Client: The target is flavodoxin from Proteinivorax: MNKTLVVYYSLDGNCKLVAETLADNLDGEVDVVRIEPVKEITGGKFKRYFWGGTQVFMGKEPQIQSINVSVDDYSNIIIGTPVWAWTYSPPIRTFLKENKIKDKNIAMFCCHGGQVGKTLKNLARVLDGNKVTSQTDFFEPATKDKDENQQLIVNWAKELQQLINL

My starting nanobody is: QVQLQESGGGLVQAGGSLRLSCAASGTIDDDDLMGWYRQAPGKQREWVAGILRDGFAGYADFVKGRFTISRDNAKNTVFLQMNSLKPEDTAVYYCNRRDYALLDDNDPWGKGTQVTVSS

A model of the two together, with the target as the first chain:
């Protein structure tokens, strides 16, 4: 029986919305895990771009809370990240360093404010040794064009379901 | 593998300026995230400034507009222009690169260049 893990990091709710919508539209055994940095200190009024960019420039690998699952138990893993400084976020980097993912079917998404950068390209490269079967991006789906973004997420879930059933 | 060598440090009075250079022995990829770091005696190394693809640069809060990072790809060189220097800027300055397409992306640190700001 194929198990699916949806694992994501979300600071402002965009990736959370996508991950939860995917889980609601995928059949079978689907677990959803949010990556939670031990210290999520944000000056909520500061630009996320600036805070995220600073962490990327510093090469931070923030400590994250333990996830309550083993990645080895899943054949399908869906990874979600915000775009920070044109790449995937440091909490996702910590997750990947702490959890070796190999020989899995991988789908990836990112949430952004207008530019994807090298987020999906870099993420696919650090996930070498896996089969990256699908990837896509969403433009601020929690706050913009909600009906259109909802339909995009649901449509992608249908594509993913077909890939999982193979 | 790229070797990075820092230069341009020295002794300067408070309020003065210095321009640091980071010369690469090979080609710096436009995908590379380049940064300047510093380490004062008895303190941990701290990030000073970083530069992404053309036009995007970031700075630590303590910089407060005094420093400017830039890159010259034709010369394989990254610069740090430091103005309005303060005694607390006294440190060894290092450059380094990061590659987010690799999980183990740290190049070895070089010897750095000493900046000393007298009161």
């Amino acid at each position: 029986m194929n198990k699916t893990l949806v694992v994501y990091y979300s600071l402002d709710g965009n990736c959370k919305l996508v991950a939860e919508t995917l889980a609601d539209n995928l059949d079978g055994e689907v677990d959803v895990v949010r990556i939670e940095p031990v210290k999520e200190i944000t000056g909520g009024k500061f630009k996320r771009y600036f805070w995220g960019g600073t962490q990327v420039f510093m090469g931070k690998e923030p400590q994250i809370q333990s996830i309550n699952v083993s990645v080895d138990d899943y054949s399908n893993i869906i990874i979600g990240t915000p775009v920070w400084a044109w790449t995937y976020s440091p909490p996702i980097r910590t997750f990947l360093k702490e959890n070796k993912i190999k020989d899995k079917n991988i789908a990836m998404f990112c949430c952004h404010g207008g530019q994807v950068g090298k987020t999906l390209k870099n993420l696919a490269r650090v996930l070498d040794g896996n089969k990256v079967t699908s990837q896509t991006d969403f433009f601020e789906p929690a706050t913009k064009d909600k009906d259109e973004n909802q339909q995009l997420i649901v449509n992608w879930a249908k594509e993913l379901q077909q890939l999982i059933n193979l | 593998q790229v070797q990075l060598q820092e230069s341009g440090g020295g002794l300067v009075q408070a309020g003065g300026s210095l321009r640091l250079s980071c010369a690469a022995s090979g080609t710096i990829d436009d995908d590379d995230l380049m940064g300047w770091y510093r380490q004062a005696p008895g303190k941990q190394r701290e990030w000073v400034a970083g530069i992404l693809r053309d036009g995007f640069a970031g700075y630590a809060d303590f910089v407060k507009g005094r420093f400017t990072i830039s890159r010259d790809n034709a010369k394989n060189t990254v610069f740090l222009q430091m103005n309005s220097l303060k005694p607390e800027d006294t440190a060894v300055y290092y450059c380094n690169r990061r590659d987010y397409a690799l999980l183990d992306d740290n190049d070895p640190w070089g010897k750095g260049t000493q900046v000393t700001v007298s009161s």

How does it sit?

Consultant: Every structure and outcome here is a computed prediction, not a laboratory measurement. Numbering runs sequentially along each chain. The binder's L33, Y37, W47 and L52 gather around target F57. In CDR3, Y100 lies against target V56, T87, Y88 and R93, and L103 against target L96, K97 and V126. Binder D31, D104 and D105 form salt bridges with target K118, K97 and R93, respectively.

Client: Binder Y100 also hydrogen-bonds to the target's V56 backbone. Is binding weaker or stronger with Y100E?

Consultant: Much weaker, as predicted, so the start remains our baseline. No reliable binding pose emerges. Glutamate probably cannot replace the ring's broad packing surface.

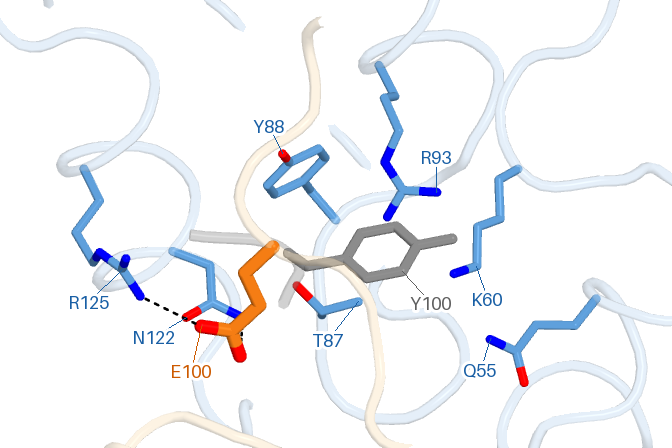
Y100E near target T87, Y88 and R93, with the old side chain gray, the new one orange and target residues blue. The close-ups each come from a single predicted structure, whose polar contacts are dashed; some don't hold up in repeat predictions, and the text doesn't count them.

Client: In CDR1, L33 rests on target V56 and F57. What is the net effect of L33I/Y100R, which also replaces that tyrosine?

Consultant: A large predicted loss, with no convincing placement of the binder. Losing the tyrosine is a plausible cause, but this round cannot separate the mutations.

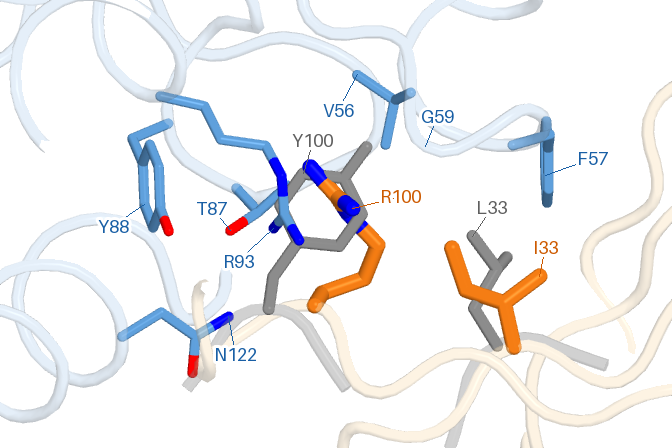
L33I/Y100R with target V56, F57, Y88 and R93.

Client: In CDR3, R98 touches target G59, and L102's backbone bonds to target R93. Where does R98K/L102R land relative to the baseline?

Consultant: Above it in predicted binding, so both carry forward. K98 only grazes target G59 and E61, while R102 keeps the backbone bond. Binder W47 gains a hydrogen bond to target F57, and binder D105 a salt bridge to target K97, though it also nears the like-charged E61. Binder L103 loses its bond to R93. The benefit may be indirect, and neither mutation can claim it alone.

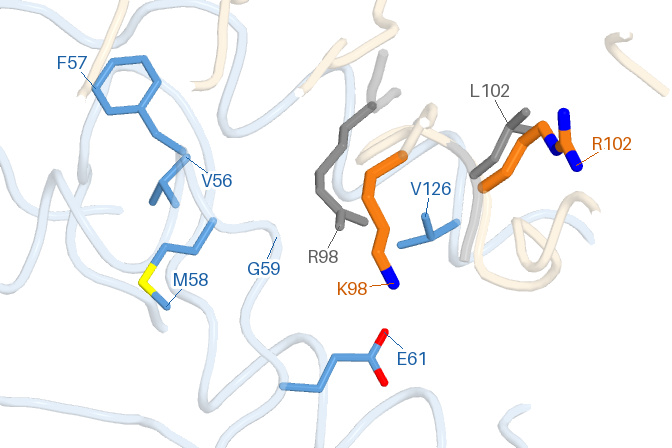
R98K/L102R with target G59, E61 and V126.

Client: True or false: Y100D, replacing the ring against target V56 and Y88, weakens binding.

Consultant: True, predicted binding falls sharply, and no dependable pose remains. Like glutamate, aspartate probably puts a charge where aromatic packing is preferred.

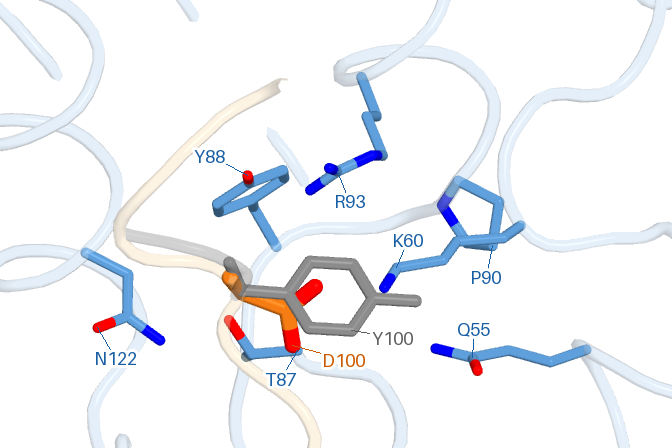
Y100D with target T87, Y88 and R93.

Client: D30 in CDR1 has no consistent target contact. Weaker or stronger with D30S?

Consultant: Neither, in the prediction, so D30 stays. Serine finds no steady partner either, which may explain the indifference.

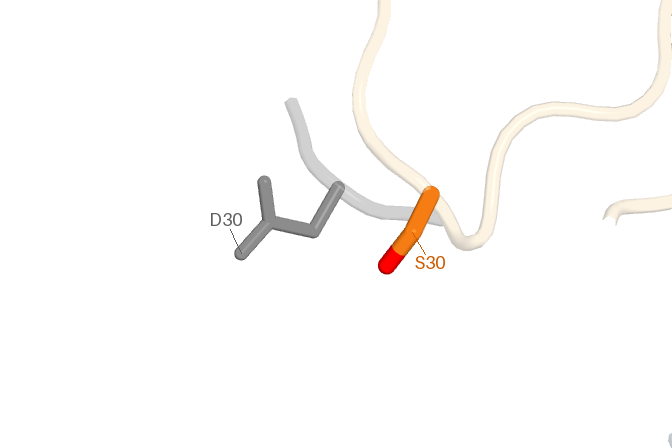
D30S, with no target residue close enough to draw.

Client: Binder L33 touches target F57, and binder K98 grazes G59 and E61. What is the net effect of L33N/K98N?

Consultant: A net loss in modelled binding. N33 still touches F57, and N98 bonds to the target's V56 backbone. However, binder W47 and Y100 lose their bonds to the target backbone, and D105 its bridge to target K97. The asparagines may unsettle the surrounding fit.

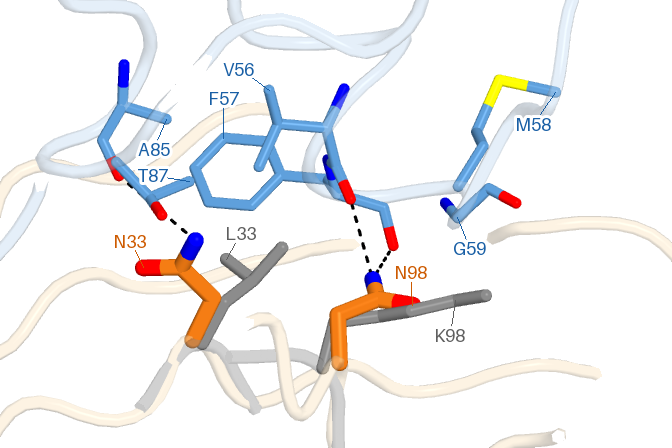
L33N/K98N near target V56, F57 and G59, with the old binder laid onto the new pose.

Client: G58 in CDR2 only brushes target F57. Where does G58I land?

Consultant: Above the baseline in predicted binding, and it is kept. Isoleucine nestles against target G53 and F57, probably filling space that glycine left empty. Binder Y37 takes over from W47 in bonding to F57's backbone, and binder L52 reaches target W86.

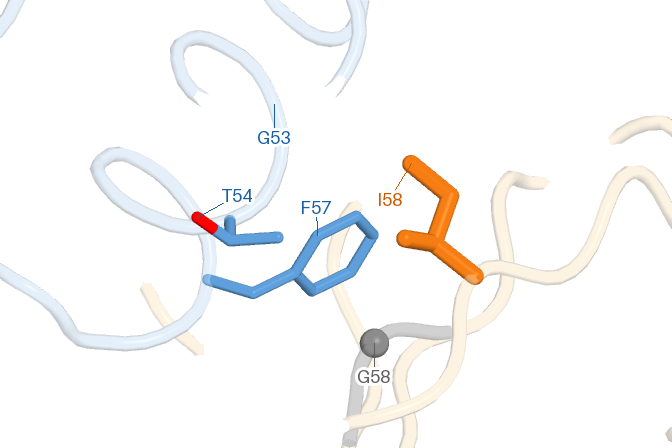
G58I with target G53, T54 and F57.

Client: G50 in CDR2 also just brushes target F57. True or false: G50R weakens binding.

Consultant: True, it is predicted to be far weaker, with no trustworthy pose. There may be no room for a long, charged side chain so near F57.

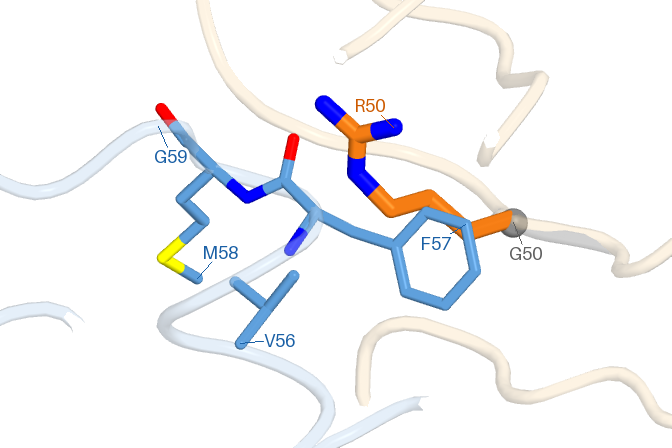
G50R laid onto the earlier design's pose, near target V56, F57 and M58.

Client: Binder Y100 now touches target N122 alongside its earlier partners. Weaker or stronger with Y100P?

Consultant: Weaker, by prediction. Proline keeps contact with target T87 and a backbone hydrogen bond to Y88, but loses the other packing and the bond to V56. Its small ring probably cannot span the site.

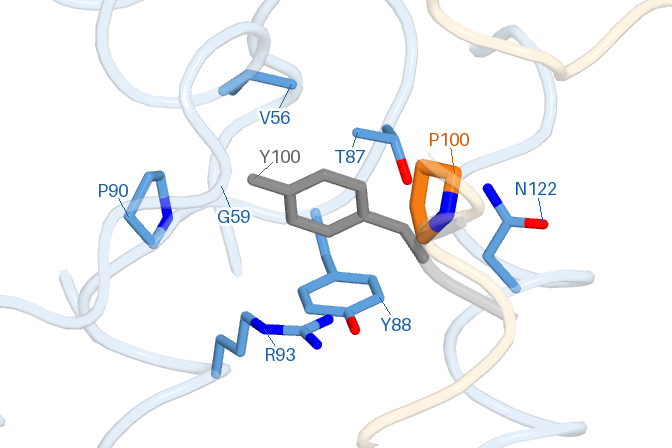
Y100P with target V56, T87, Y88 and N122.

Client: I51 in CDR2 scarcely meets target F57. What is the net effect of changing it along with that tyrosine, in I51F/Y100L?

Consultant: A predicted net loss. F51 remains marginal, while L100 holds target T87 and Y88 but misses V56, R93 and N122. Binder L52 shifts from target F57 and W86 to Y49 and F50. Hydrophobicity alone seems insufficient at position 100, though I51F may share the blame.

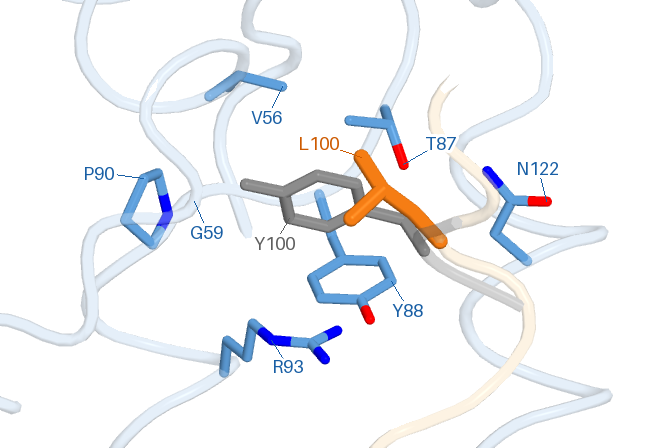
Y100L with target V56, T87, Y88 and R93.

Client: L52 in CDR2 lies against target F57, A85 and W86. Where does L52D land?

Consultant: Above the baseline in computed binding, so it carries forward. Aspartate keeps only the W86 contact. Elsewhere, binder D31 gains salt bridges to target K121 and R125, and binder Y37 settles against F57. Binder D105 loses both its K97 bridge and its unfavorable approach to E61. The smaller side chain may let the binder reseat toward the target's basic helix.

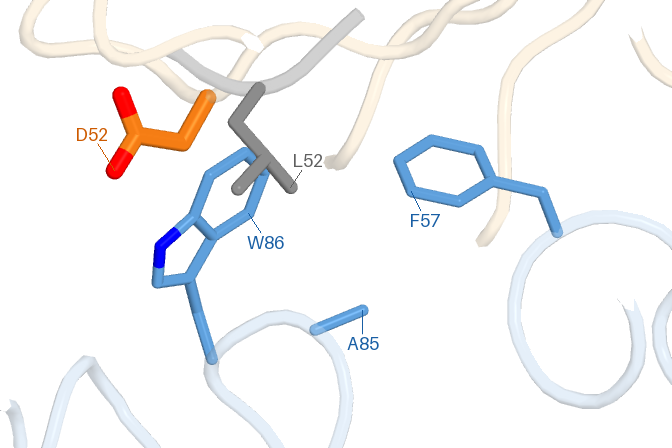
L52D with target F57, A85 and W86.

Client: In CDR3, D104 now just skims target R93, and N106 has no steady partner. True or false: D104V/N106Q weakens binding.

Consultant: False, it is predicted to bind more strongly and becomes the baseline. The backbones of binder V104 and D99 bond to R93, Q106 lightly touches target G59 and R93, and binder D105 regains its K97 bridge. The pair may shape the loop better around R93, but their contributions cannot be separated.

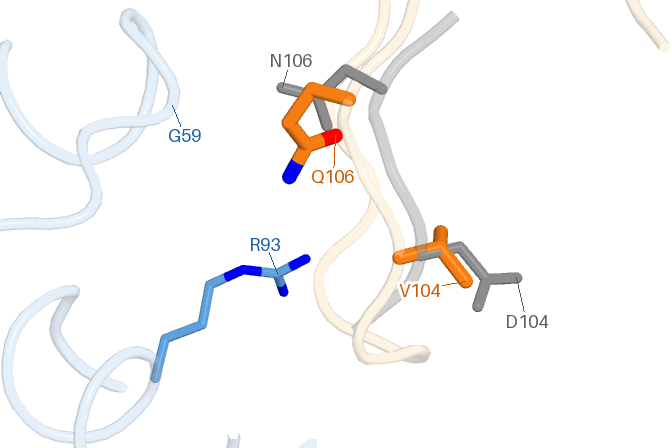
D104V/N106Q with target G59 and R93.

Client: Binder Y100 still contacts target V56, T87, Y88 and R93. Weaker or stronger with Y100R alone?

Consultant: Far weaker in the prediction. Only its backbone bond to Y88 survives, and binder Y37 loses its hold on target F57. Flexible arginine probably cannot reproduce the ring's fit, and its charge may sit poorly beside R93.

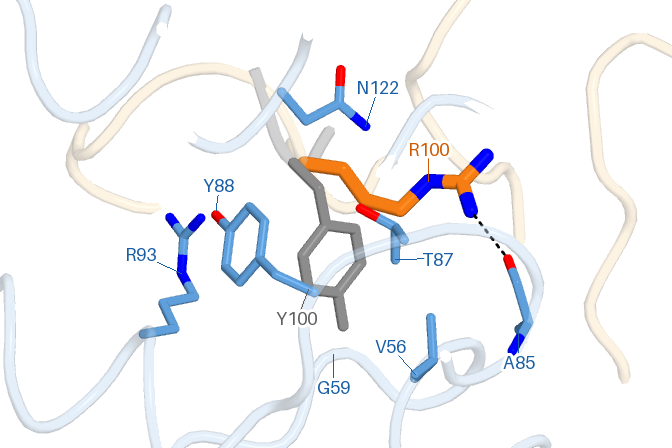
Y100R with target V56, T87, Y88 and R93.

Client: Binder L103 sits against target R93, L96, K97 and V126. What is the net effect of L103Y?

Consultant: A large loss in expected binding. Tyrosine keeps those partners and adds hydrogen bonds to the R93 and K97 backbones, so local contacts do not explain it. Its bulk may shift the binder, since D31, L33 and Y37 lose interactions with target K121, W86 and F57, respectively.

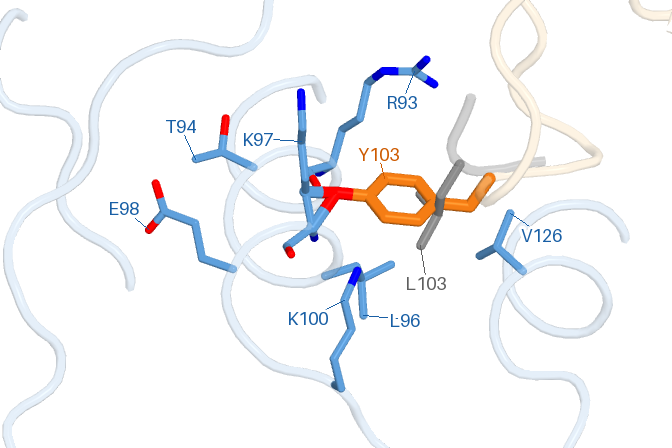
L103Y with target R93, L96, K97 and V126.

Client: Binder L33 touches target F57 and W86, and binder V104's backbone bonds to R93. Where does L33I/V104T land?

Consultant: Far below the baseline in predicted binding. I33 trades W86 for target V56, and T104 has no lasting contact. Binder Y37 moves from target F57 to M58, and binder D31 loses its K121 bridge. Either isoleucine's different branching or threonine's polarity could be disturbing the fit.

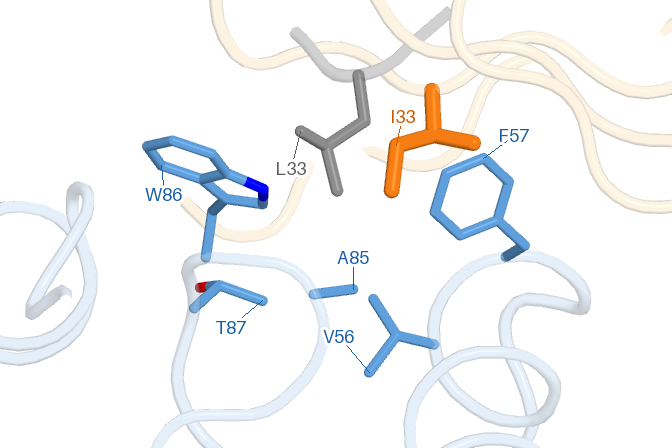
L33I with target V56, F57 and W86.

Client: Which design comes out best overall?

Consultant: The one carrying L52D/G58I/R98K/L102R/D104V/N106Q, predicted to bind far better than the start, with a confidently modelled interface: QVQLQESGGGLVQAGGSLRLSCAASGTIDDDDLMGWYRQAPGKQREWVAGIDRDGFAIYADFVKGRFTISRDNAKNTVFLQMNSLKPEDTAVYYCNRKDYARLVDQDPWGKGTQVTVSS

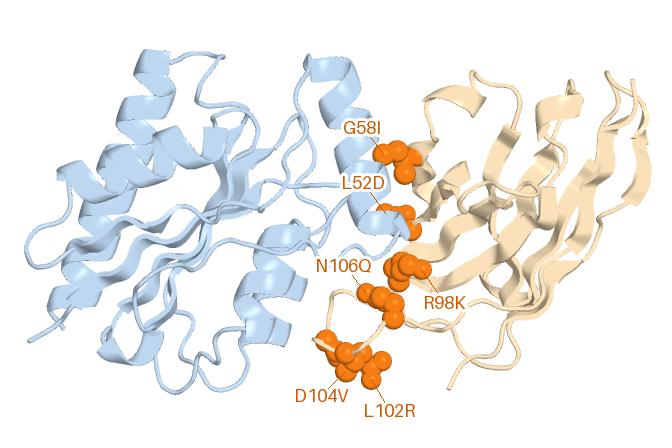
The whole final complex, with the target pale blue, the binder pale orange and side chains that differ from the start as orange spheres.

Client: What does this target want from a binder?

Consultant: The predictions favor hydrophobic and aromatic side chains around target F57, supplied by binder L33, Y37, W47 and I58. Nearby, aspartate is preferred to leucine at binder position 52, against target W86. They favor tyrosine at binder position 100, where it both packs and bonds to the target's V56 backbone, and leucine at 103 against target L96 and V126. The CDR3 backbone should offer hydrogen bonds to target R93, while acidic binder residues meet the target's positive charges: D31 with K118, K121 and R125, and D105 with K97. R98K/L102R and D104V/N106Q are supported only as pairs.

The predictions argue against replacing binder Y100, especially with a charged residue, and against arginine at 50 or tyrosine at 103. Every variant that changes L33 also fares worse, though always alongside another mutation. An added hydrogen bond is no guarantee of a predicted gain when contacts elsewhere give way.